The target was a peptidase C14 caspase domain-containing protein from Rhizoctonia solani, possibly just one domain of the full protein. The binder was a 115-residue nanobody, numbered here sequentially rather than by an antibody scheme.

Target sequence: MTWPDSGGKSMTLKGAVEDRPNAQTFLNNFTPGIRVEPLKNARREEIEAQIRKIQDDPPPLAVVYFQGHGEPGYGDLKYITDDRKEDGTLEGLTNQDMLRMFSKVNTRTTSMVITDFCYSGNLFRLQYCLNLTPDGNGFHWLETTEWKEDNKTGPKYRVASPMLHVAGSLEWQETFETRSRGGYLTNTLAKLQPSSLPTFLYQLRQGVDGHMKDAKTHRTKPLRQDATQVPQIFCSFKLPLDDDGIFTQLYPAIDEHVLSES

Starting nanobody: QVQLQESGGGLVQAGGSLRLSCAVSGITFSEYTMYWYRQAPGKQRELVAIIFVPGFKSYADSAKGRFTISRDNTKNTVYLQMDNLKPEDTAVYYCNALNPDGEYWGQGTQVTVSS

Predicted complex (target, then binder):
């Protein structure tokens, strides 16, 4: 948190500042040599233009990293962009906007999408979620409720390209500025090393839980004791769970990348 | 003119096997994600299997371990090998092709599994 100001107020989201270096550290560890194209304070059109680049010159692997705000009080908005109405009302992307954009990704491209913002969940309505086994000793792929529902109704937009989605918990995206660590998902990702997908999810959940526990003991503004944030992994197919090279399997020779910040 | 033609359906005893084929023309087949769906009488259509362009595959839980999806881009054909068939697999099976440019459906082939 750094704040300013005489008769007005300005606000720098400290989490946003730390998120860019942390996201870069994650990408360097997991996808070395990937080119990164950051968008700071992106407007809707700028995000759409970057997705169009993936459509027009499709790489074998695209990594798309969303950091920012989703606010429950803004109707259908899922991701807040830098766009504003004349009266200052927030604008952004809805679930359907996100689905529409990624439905246009070329089928030759595998996408890895990371959403470090509130209410992301199974945003892309993918078929599988990585869950603990009933005995708690491992992980397995389970079909999602969203995908089962979509088989009944025939959704307007479907993602035909393969996708791996790493989602943060919506109620745990503390979007307040002032956080020295940045987003808990992104901060934890920066500390992980390549591993099997189950080990990756377990460590990601442990790291985020550690941030949650620290926040609950904060001297002046403790997080609610009943607050939880549990990262999720969704996939349009069943990645092997016993292969330590999971991200290497998604990472052929040279790929383009889109990073969005707001 | 885009055509998706399913074949290989028929009547089979429980525990038996069938191989469905879907021959595709009028599109660049290698650029399409291919799906098998089925619809039993009085039920909603359900997804059975997917094969993505890079070669990743997925299956509905009802098909897991018994069905195998595959494709041959040189023959513009997608396949569904169905083993250990059960009466509840009785349905019309449809192939479906999807990419950003369009979505196309076949007319379906009947699979009937007798007890």
């Amino acid at each position: 948190m750094t704040w300013p100001d005489s008769g007005g107020k300005s606000m720098t989201l400290k989490g946003a500042v730390e998120d860019r270096p942390n996201a870069q550290t994650f990408l360097n560890n997991f996808t070395p040599g990937i080119r990164v194209e950051p968008l700071k304070n992106a407007r809707r059109e700028e995000i759409e233009a970057q997705i169009r680049k993936i459509q027009d010159d499709p790489p074998p692997l695209a990594v798309v990293y969303f950091q920012g705000h989703g606010e429950p009080g803004y109707g259908d908005l899922k991701y807040i962009t830098d766009d504003r109405k004349e009266d200052g009302t927030l604008e952004g992307l809805t679930n359907q906007d996100m689905l529409r954009m990624f439905s246009k990704v070329n089928t030759r491209t595998t996408s890895m999408v990371i959403t470090d913002f509130c209410y992301s969940g199974n945003l892309f309505r993918l078929q599988y979620c990585l869950n603990l086994t009933p005995d708690g000793n491992g992980f397995h792929w389970l079909e999602t409720t969203e995908w089962k529902e979509d088989n009944k109704t025939g959704p307007k937009y479907r993602v035909a390209s393969p996708m791996l989605h790493v989602a943060g918990s919506l109620e745990w995206q503390e979007t307040f500025e002032t956080r020295s660590r940045g987003g808990y998902l992104t901060n934890t990702l920066a500390k992980l090393q390549p591993s099997s997908l189950p080990t990756f999810l377990y460590q990601l959940r442990q790291g985020v839980d550690g941030h949650m526990k620290d926040a609950k003991t904060h001297r002046t503004k403790p997080l609610r004791q009943d607050a939880t944030q549990v990262p999720q992994i969704f996939c349009s197919f069943k990645l092997p769970l016993d292969d330590d090279g999971i991200f290497t399997q998604l990472y052929p020779a040279i790929d383009e990348h889109v990073l969005s910040e707001s | 003119q885009v055509q998706l033609q399913e074949s290989g359906g028929g009547l089979v005893q429980a525990g038996g096997s069938l191989r469905l084929s879907c021959a595709v023309s009028g599109i660049t087949f290698s650029e399409y994600t291919m799906y098998w769906y089925r619809q039993a009488p009085g039920k909603q259509r359900e997804l059975v299997a997917i094969i993505f362009v890079p070669g990743f595959k997925s299956y509905a839980d009802s098909a897991k371990g018994r069905f195998t999806i595959s494709r041959d881009n040189t023959k513009n054909t997608v396949y569904l090998q169905m083993d250990n068939l059960k009466p509840e697999d009785t349905a019309v099976y449809y192939c479906n092709a999807l990419n950003p440019d369009g979505e196309y459906w076949g007319q379906g082939t009947q699979v009937t599994v007798s007890s």

The site was mostly loops, with some helix and strand. On the target, CDR1 and CDR2 of the nanobody met Thr107, Arg108, Gln127, Tyr128, Ala160 to Pro162, Ser236 and Phe237. CDR3 reached Lys104, Arg158 and Ala160, while the framework lay against Trp147, Lys152 and Arg158.

All structures and all verdicts on binding were computed, not measured. Each design was compared with its parent, the best design up to that point.

## Design 1: positions 52 and 54

With methionine in place of Phe52 and arginine in place of Pro54, predicted affinity was greatly reduced. In the parent, Phe52 had rested on the target's Ala160, Ser161, Pro162 and Ser236, and Pro54 had also touched Pro162. The variant could not be placed reliably, so its contacts were unknown. Trading rings for flexible chains may have spoiled the fit around Pro162, and the arginine may have been repelled by the target's Arg108.

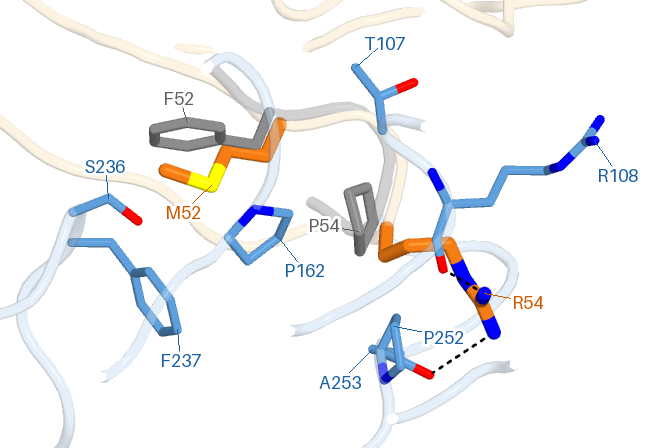
Met52 and Arg54 near the target's Arg108, Pro162 and Phe237, with old side chains in gray, new ones in orange and target residues in blue. Here and below, any dashes link polar atoms that lie close in one sampled model; the text counts only contacts that most of the models share.

## Design 2: positions 54 and 103

In the variant with leucine in place of Pro54 and glutamine in place of Glu103, predicted recognition was much poorer. Leu54 left the target's Pro162 for Arg108 and Ile254. Glu103 had formed a salt bridge with the target's Arg158, whereas neutral Gln103 found no lasting partner. The binder's Asn96 also lost its hydrogen bond to Arg158, although Phe52 gained contact with Phe237. Either substitution could have been responsible.

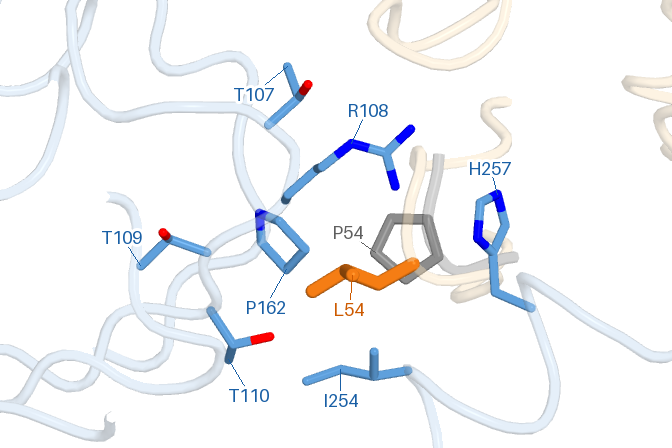
Leucine in place of Pro54, beside the target's Arg108, Pro162 and Ile254.

## Design 3: positions 50 and 58

Tyrosine in place of both Ile50 and Ser58 was predicted to strongly disfavor binding. Ile50 had only grazed the target's Gln127, while Ser58 had hydrogen-bonded to it and touched Phe237. No dependable complex emerged. The large rings may have crowded this corner, but their effects could not be separated.

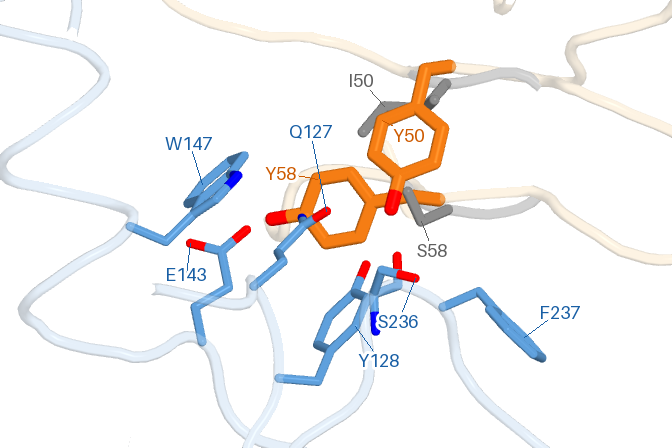
Tyr50 and Tyr58 laid onto the parent's pose, near the target's Gln127, Tyr128 and Phe237.

## Design 4: positions 50 and 52

Modeling suggested that glutamate in place of Ile50, with serine in place of Phe52, loosened binding greatly. The binding position was again uncertain. Serine was presumably too small to cover the surface around the target's Pro162, and glutamate may have brought an unpaired charge close to Gln127.

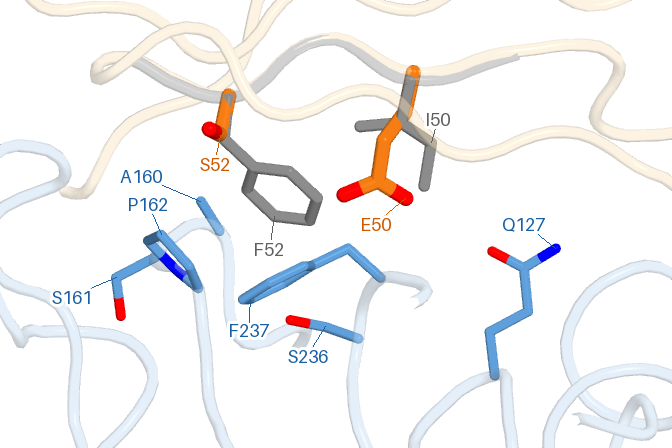
Glu50 and Ser52 laid onto the parent's pose, near the target's Gln127, Pro162 and Ser236.

## Design 5: position 54

As a result of leucine in place of Pro54 alone, much of the predicted affinity was lost. Leu54 lay against the target's Arg108 and no longer touched Pro162. Proline probably offered both a compact packing surface and a backbone restraint for CDR2. This substitution was enough to account for design 2, which left the importance of Glu103 unsettled.

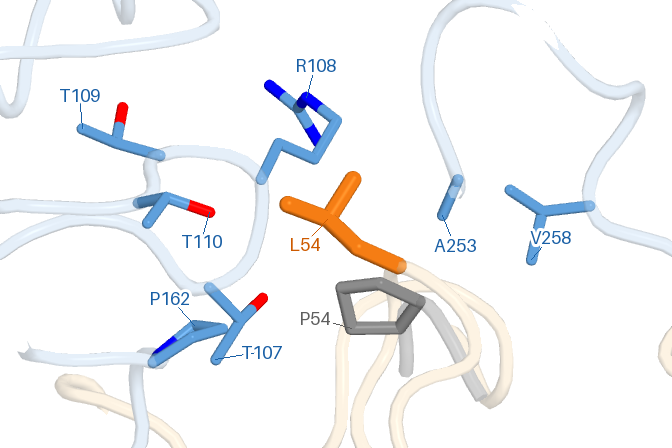
Leucine in place of Pro54, with the target's Arg108, Thr110 and Pro162.

## Design 6: positions 58 and 59

Predicted affinity improved with aspartate in place of Ser58 and leucine in place of Tyr59. Where Ser58 had bonded to the target's Gln127, Asp58 hydrogen-bonded to Tyr128 and nestled against Tyr128, Phe237 and Lys238. The backbone hydrogen bond from binder position 59 moved from Tyr128 to Lys238.

Elsewhere, the binder's Lys64 no longer sat close to the like-charged Lys238, Phe52 exchanged Ala160 for Phe237, and Asn96 lost its bond to Arg158. A carboxylate near the target's lysine, plus less repulsion, plausibly helped, though neither substitution was tested alone. Both were carried forward in the new parent.

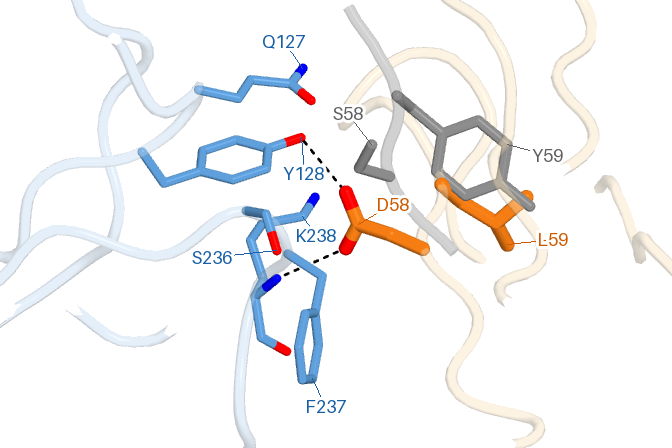
Asp58 and Leu59 beside the target's Tyr128, Phe237 and Lys238.

## Design 7: position 52

With tyrosine in place of Phe52, computed recognition was poorer. The ring still covered the target's Ser161, Pro162 and Phe237, added Ala160, and hydrogen-bonded to the backbone of Ser236. However, the binder's Phe56 lost contact with Pro252. The new bond may not have repaid the cost of stripping water from the hydroxyl and shifting the neighboring packing.

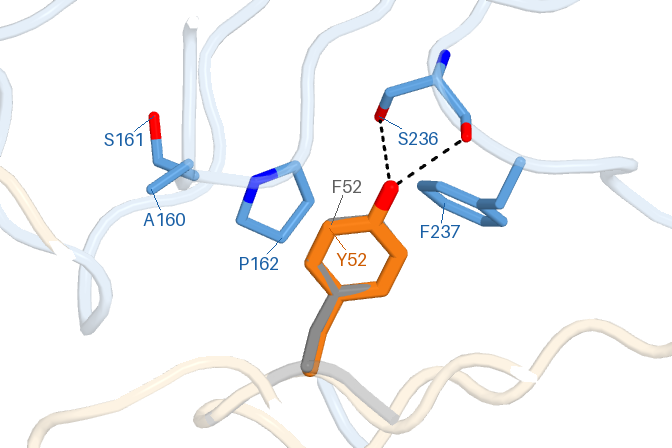
Tyrosine in place of Phe52, against the target's Ser161, Pro162, Ser236 and Phe237.

## Design 8: positions 58 and 98

Asparagine in place of both Asp58 and Leu98 was expected to disfavor binding heavily. Asn58 bonded to the backbone of the target's Ser236 and Lys238, but the hydrogen bond to Tyr128 disappeared, as did the Leu59 backbone bond to Lys238. Leu98 had packed against the target's Arg158 and Ala160, whereas Asn98 kept only Ala160. Losing the negative charge, the hydrophobic packing or both could explain the drop.

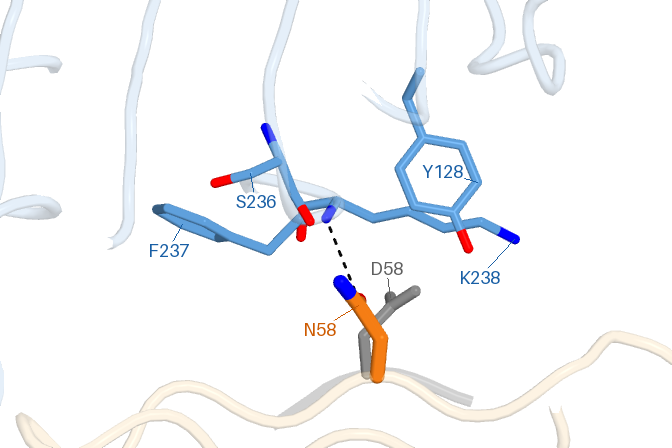
Asparagine in place of Asp58, near the target's Tyr128, Ser236 and Lys238.

## Design 9: positions 31 and 32

Lysine in place of Glu31, with threonine in place of Tyr32, appeared in the model to loosen binding sharply. Glu31 had bonded to the target's Thr107 through its backbone, and Tyr32 had merely brushed that residue. The variant gave no trustworthy pose, and those modest contacts did not explain so large a loss. Charge reversal near the target's Arg108, or a change in CDR1 shape, might have contributed.

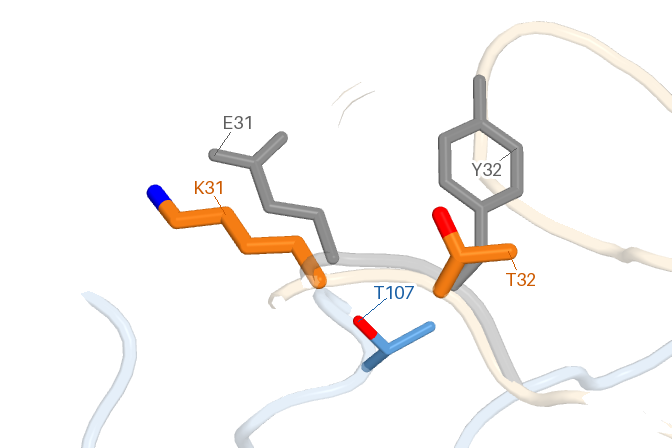
Lys31 and Thr32 laid onto the parent's pose, beside the target's Thr107.

## Design 10: positions 58 and 96

With serine in place of both Asp58 and Asn96, a great deal of predicted affinity was lost. Ser58 still bonded to the target's Tyr128 and touched Phe237, but let go of Lys238, and the Leu59 backbone swung back from Lys238 to Tyr128. Ser96 lost the faint contact that Asn96 had made with Arg158. New packing of the binder's Ile50 on Trp147 and Phe52 on Ala160 evidently did not compensate.

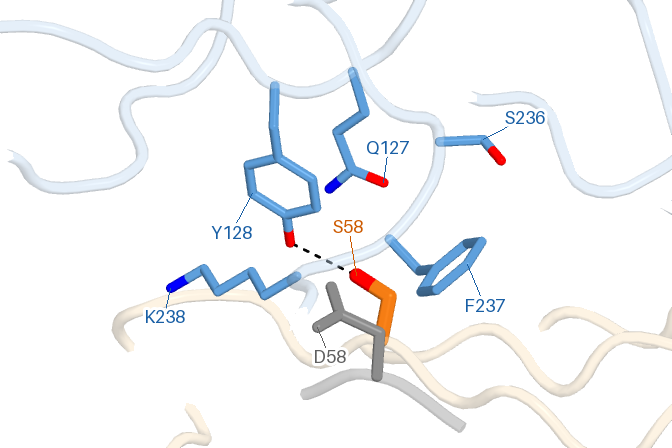
Serine in place of Asp58, near the target's Tyr128, Phe237 and Lys238.

## Design 11: positions 31 and 58

Computed affinity was much reduced by aspartate in place of Glu31 together with serine in place of Asp58. Asp31 preserved both the charge and the backbone bond to the target's Thr107. Ser58 bonded to Gln127 and the Ser236 backbone instead of Tyr128, and Leu59 again left Lys238 for Tyr128. The repeated pattern pointed toward position 58, without proving Asp31 harmless.

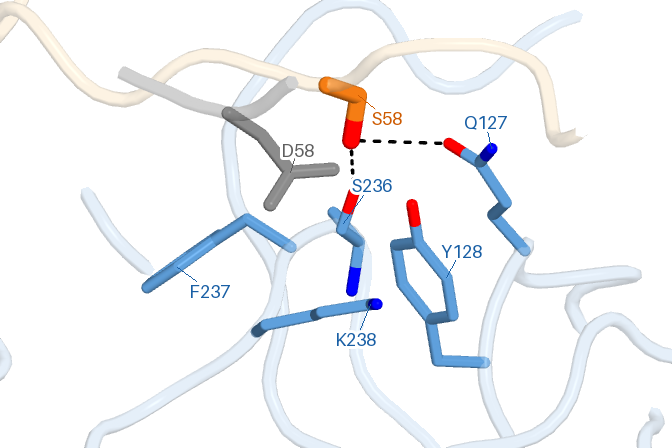
Serine in place of Asp58, with the target's Gln127, Tyr128, Ser236 and Lys238.

## Design 12: position 50

In the variant with threonine in place of Ile50, predicted recognition was better. Ile50 had lightly touched the target's Gln127 and Ser236, and Thr50 made no consistent contact, so no new bond at this position explained the gain. A smaller, uncharged residue may have let its neighbors settle, which would also fit the poor results of the designs containing tyrosine or glutamate here. Thr50 joined Asp58 and Leu59 in the new parent.

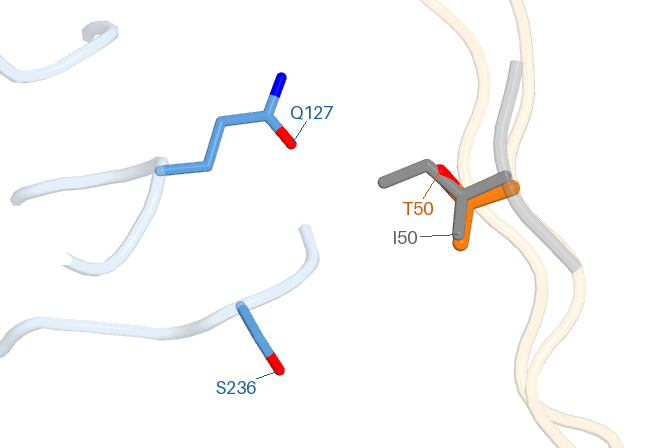
Threonine in place of Ile50, near the target's Gln127 and Ser236.

## Design 13: positions 54 and 58

Leucine in place of Pro54, combined with serine in place of Asp58, strongly disfavored binding in the prediction. Leu54 kept the parent's contacts with the target's Arg108 and Pro252 but lost Pro162. Ser58 bonded to Gln127 instead of Tyr128, and both it and Leu59 released Lys238. The binder's Arg45 and Phe56 also lost their holds on Asn151 and Thr110, respectively. Both substitutions repeated earlier patterns, and a new backbone bond from Asp61 to the target's Glu143 did not rescue them.

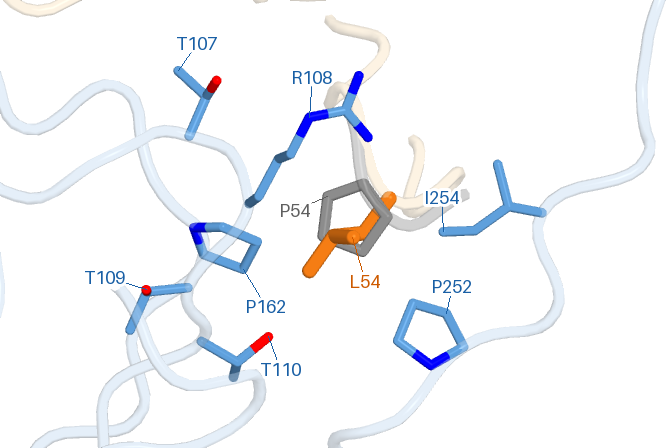
Leucine in place of Pro54, among the target's Arg108, Pro162 and Pro252.

## Design 14: positions 52 and 98

The modeled complex suggested that tryptophan in place of Phe52, with phenylalanine in place of Leu98, left binding about the same. Trp52 covered the same target residues as before (Ser161, Pro162, Ser236 and Phe237), and Phe98 retained Arg158 and Ala160. The binder's Pro100 gained Ala160, while Arg45 lost a backbone bond to Asn151 and Pro54 lost Arg108. Larger hydrophobic side chains seemed to fit, though opposing effects could have canceled. The parent was kept.

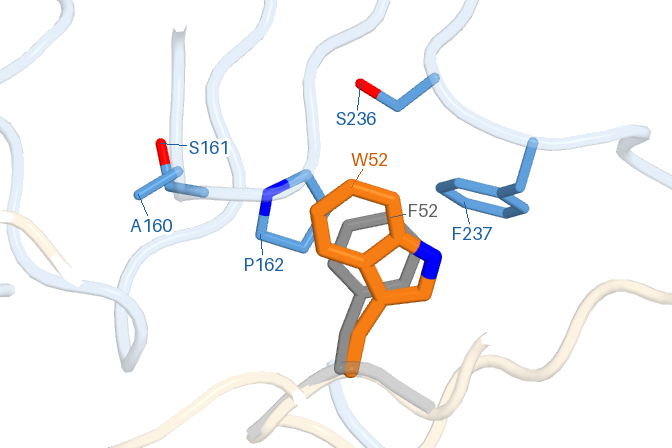
Tryptophan in place of Phe52, against the target's Ser161, Pro162, Ser236 and Phe237.

## What the predictions favored

Design 12, carrying Thr50, Asp58 and Leu59, was the best overall. It was predicted to bind far better than the starting nanobody, with a confidently modeled interface.

Final sequence: QVQLQESGGGLVQAGGSLRLSCAVSGITFSEYTMYWYRQAPGKQRELVATIFVPGFKDLADSAKGRFTISRDNTKNTVYLQMDNLKPEDTAVYYCNALNPDGEYWGQGTQVTVSS

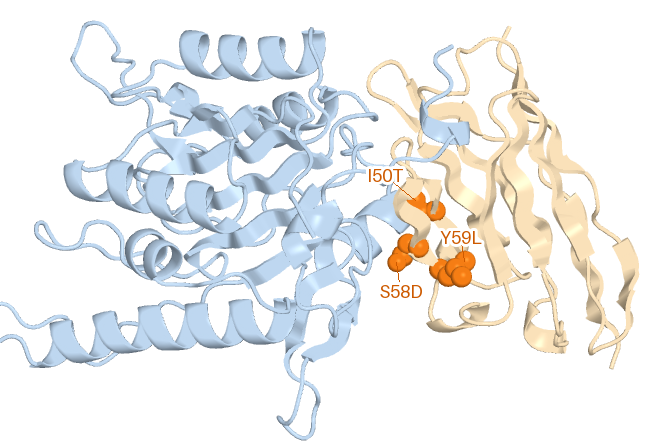
The whole final complex, with the target in pale blue, the binder in pale orange and the side chains that differ from the start as orange spheres.

CDR2 carried much of the interface. The predictions favored ring-shaped side chains around the target's Pro162 and Phe237: phenylalanine or possibly tryptophan at binder position 52, proline at 54, and the unvaried Phe56. They also favored small, neutral threonine at 50 and aspartate at 58, paired with Leu59. In the best design, Asp58 engaged the target's Tyr128 and Lys238, and Lys238 also bonded to the Leu59 backbone and formed a salt bridge with the binder's Asp61.

The target's Arg158 was held by a hydrophobic residue at binder position 98, a hydrogen bond from Tyr37 and a salt bridge from Glu103, although none was tested in isolation.

The clearest substitutions to avoid were leucine at 54 and tyrosine at 52, each predicted to weaken binding on its own. Evidence from paired substitutions also argued against removing the charge at 58, losing the aromatic ring at 52, placing a bulky or charged residue at 50, making 98 polar, or putting lysine at 31 with threonine at 32.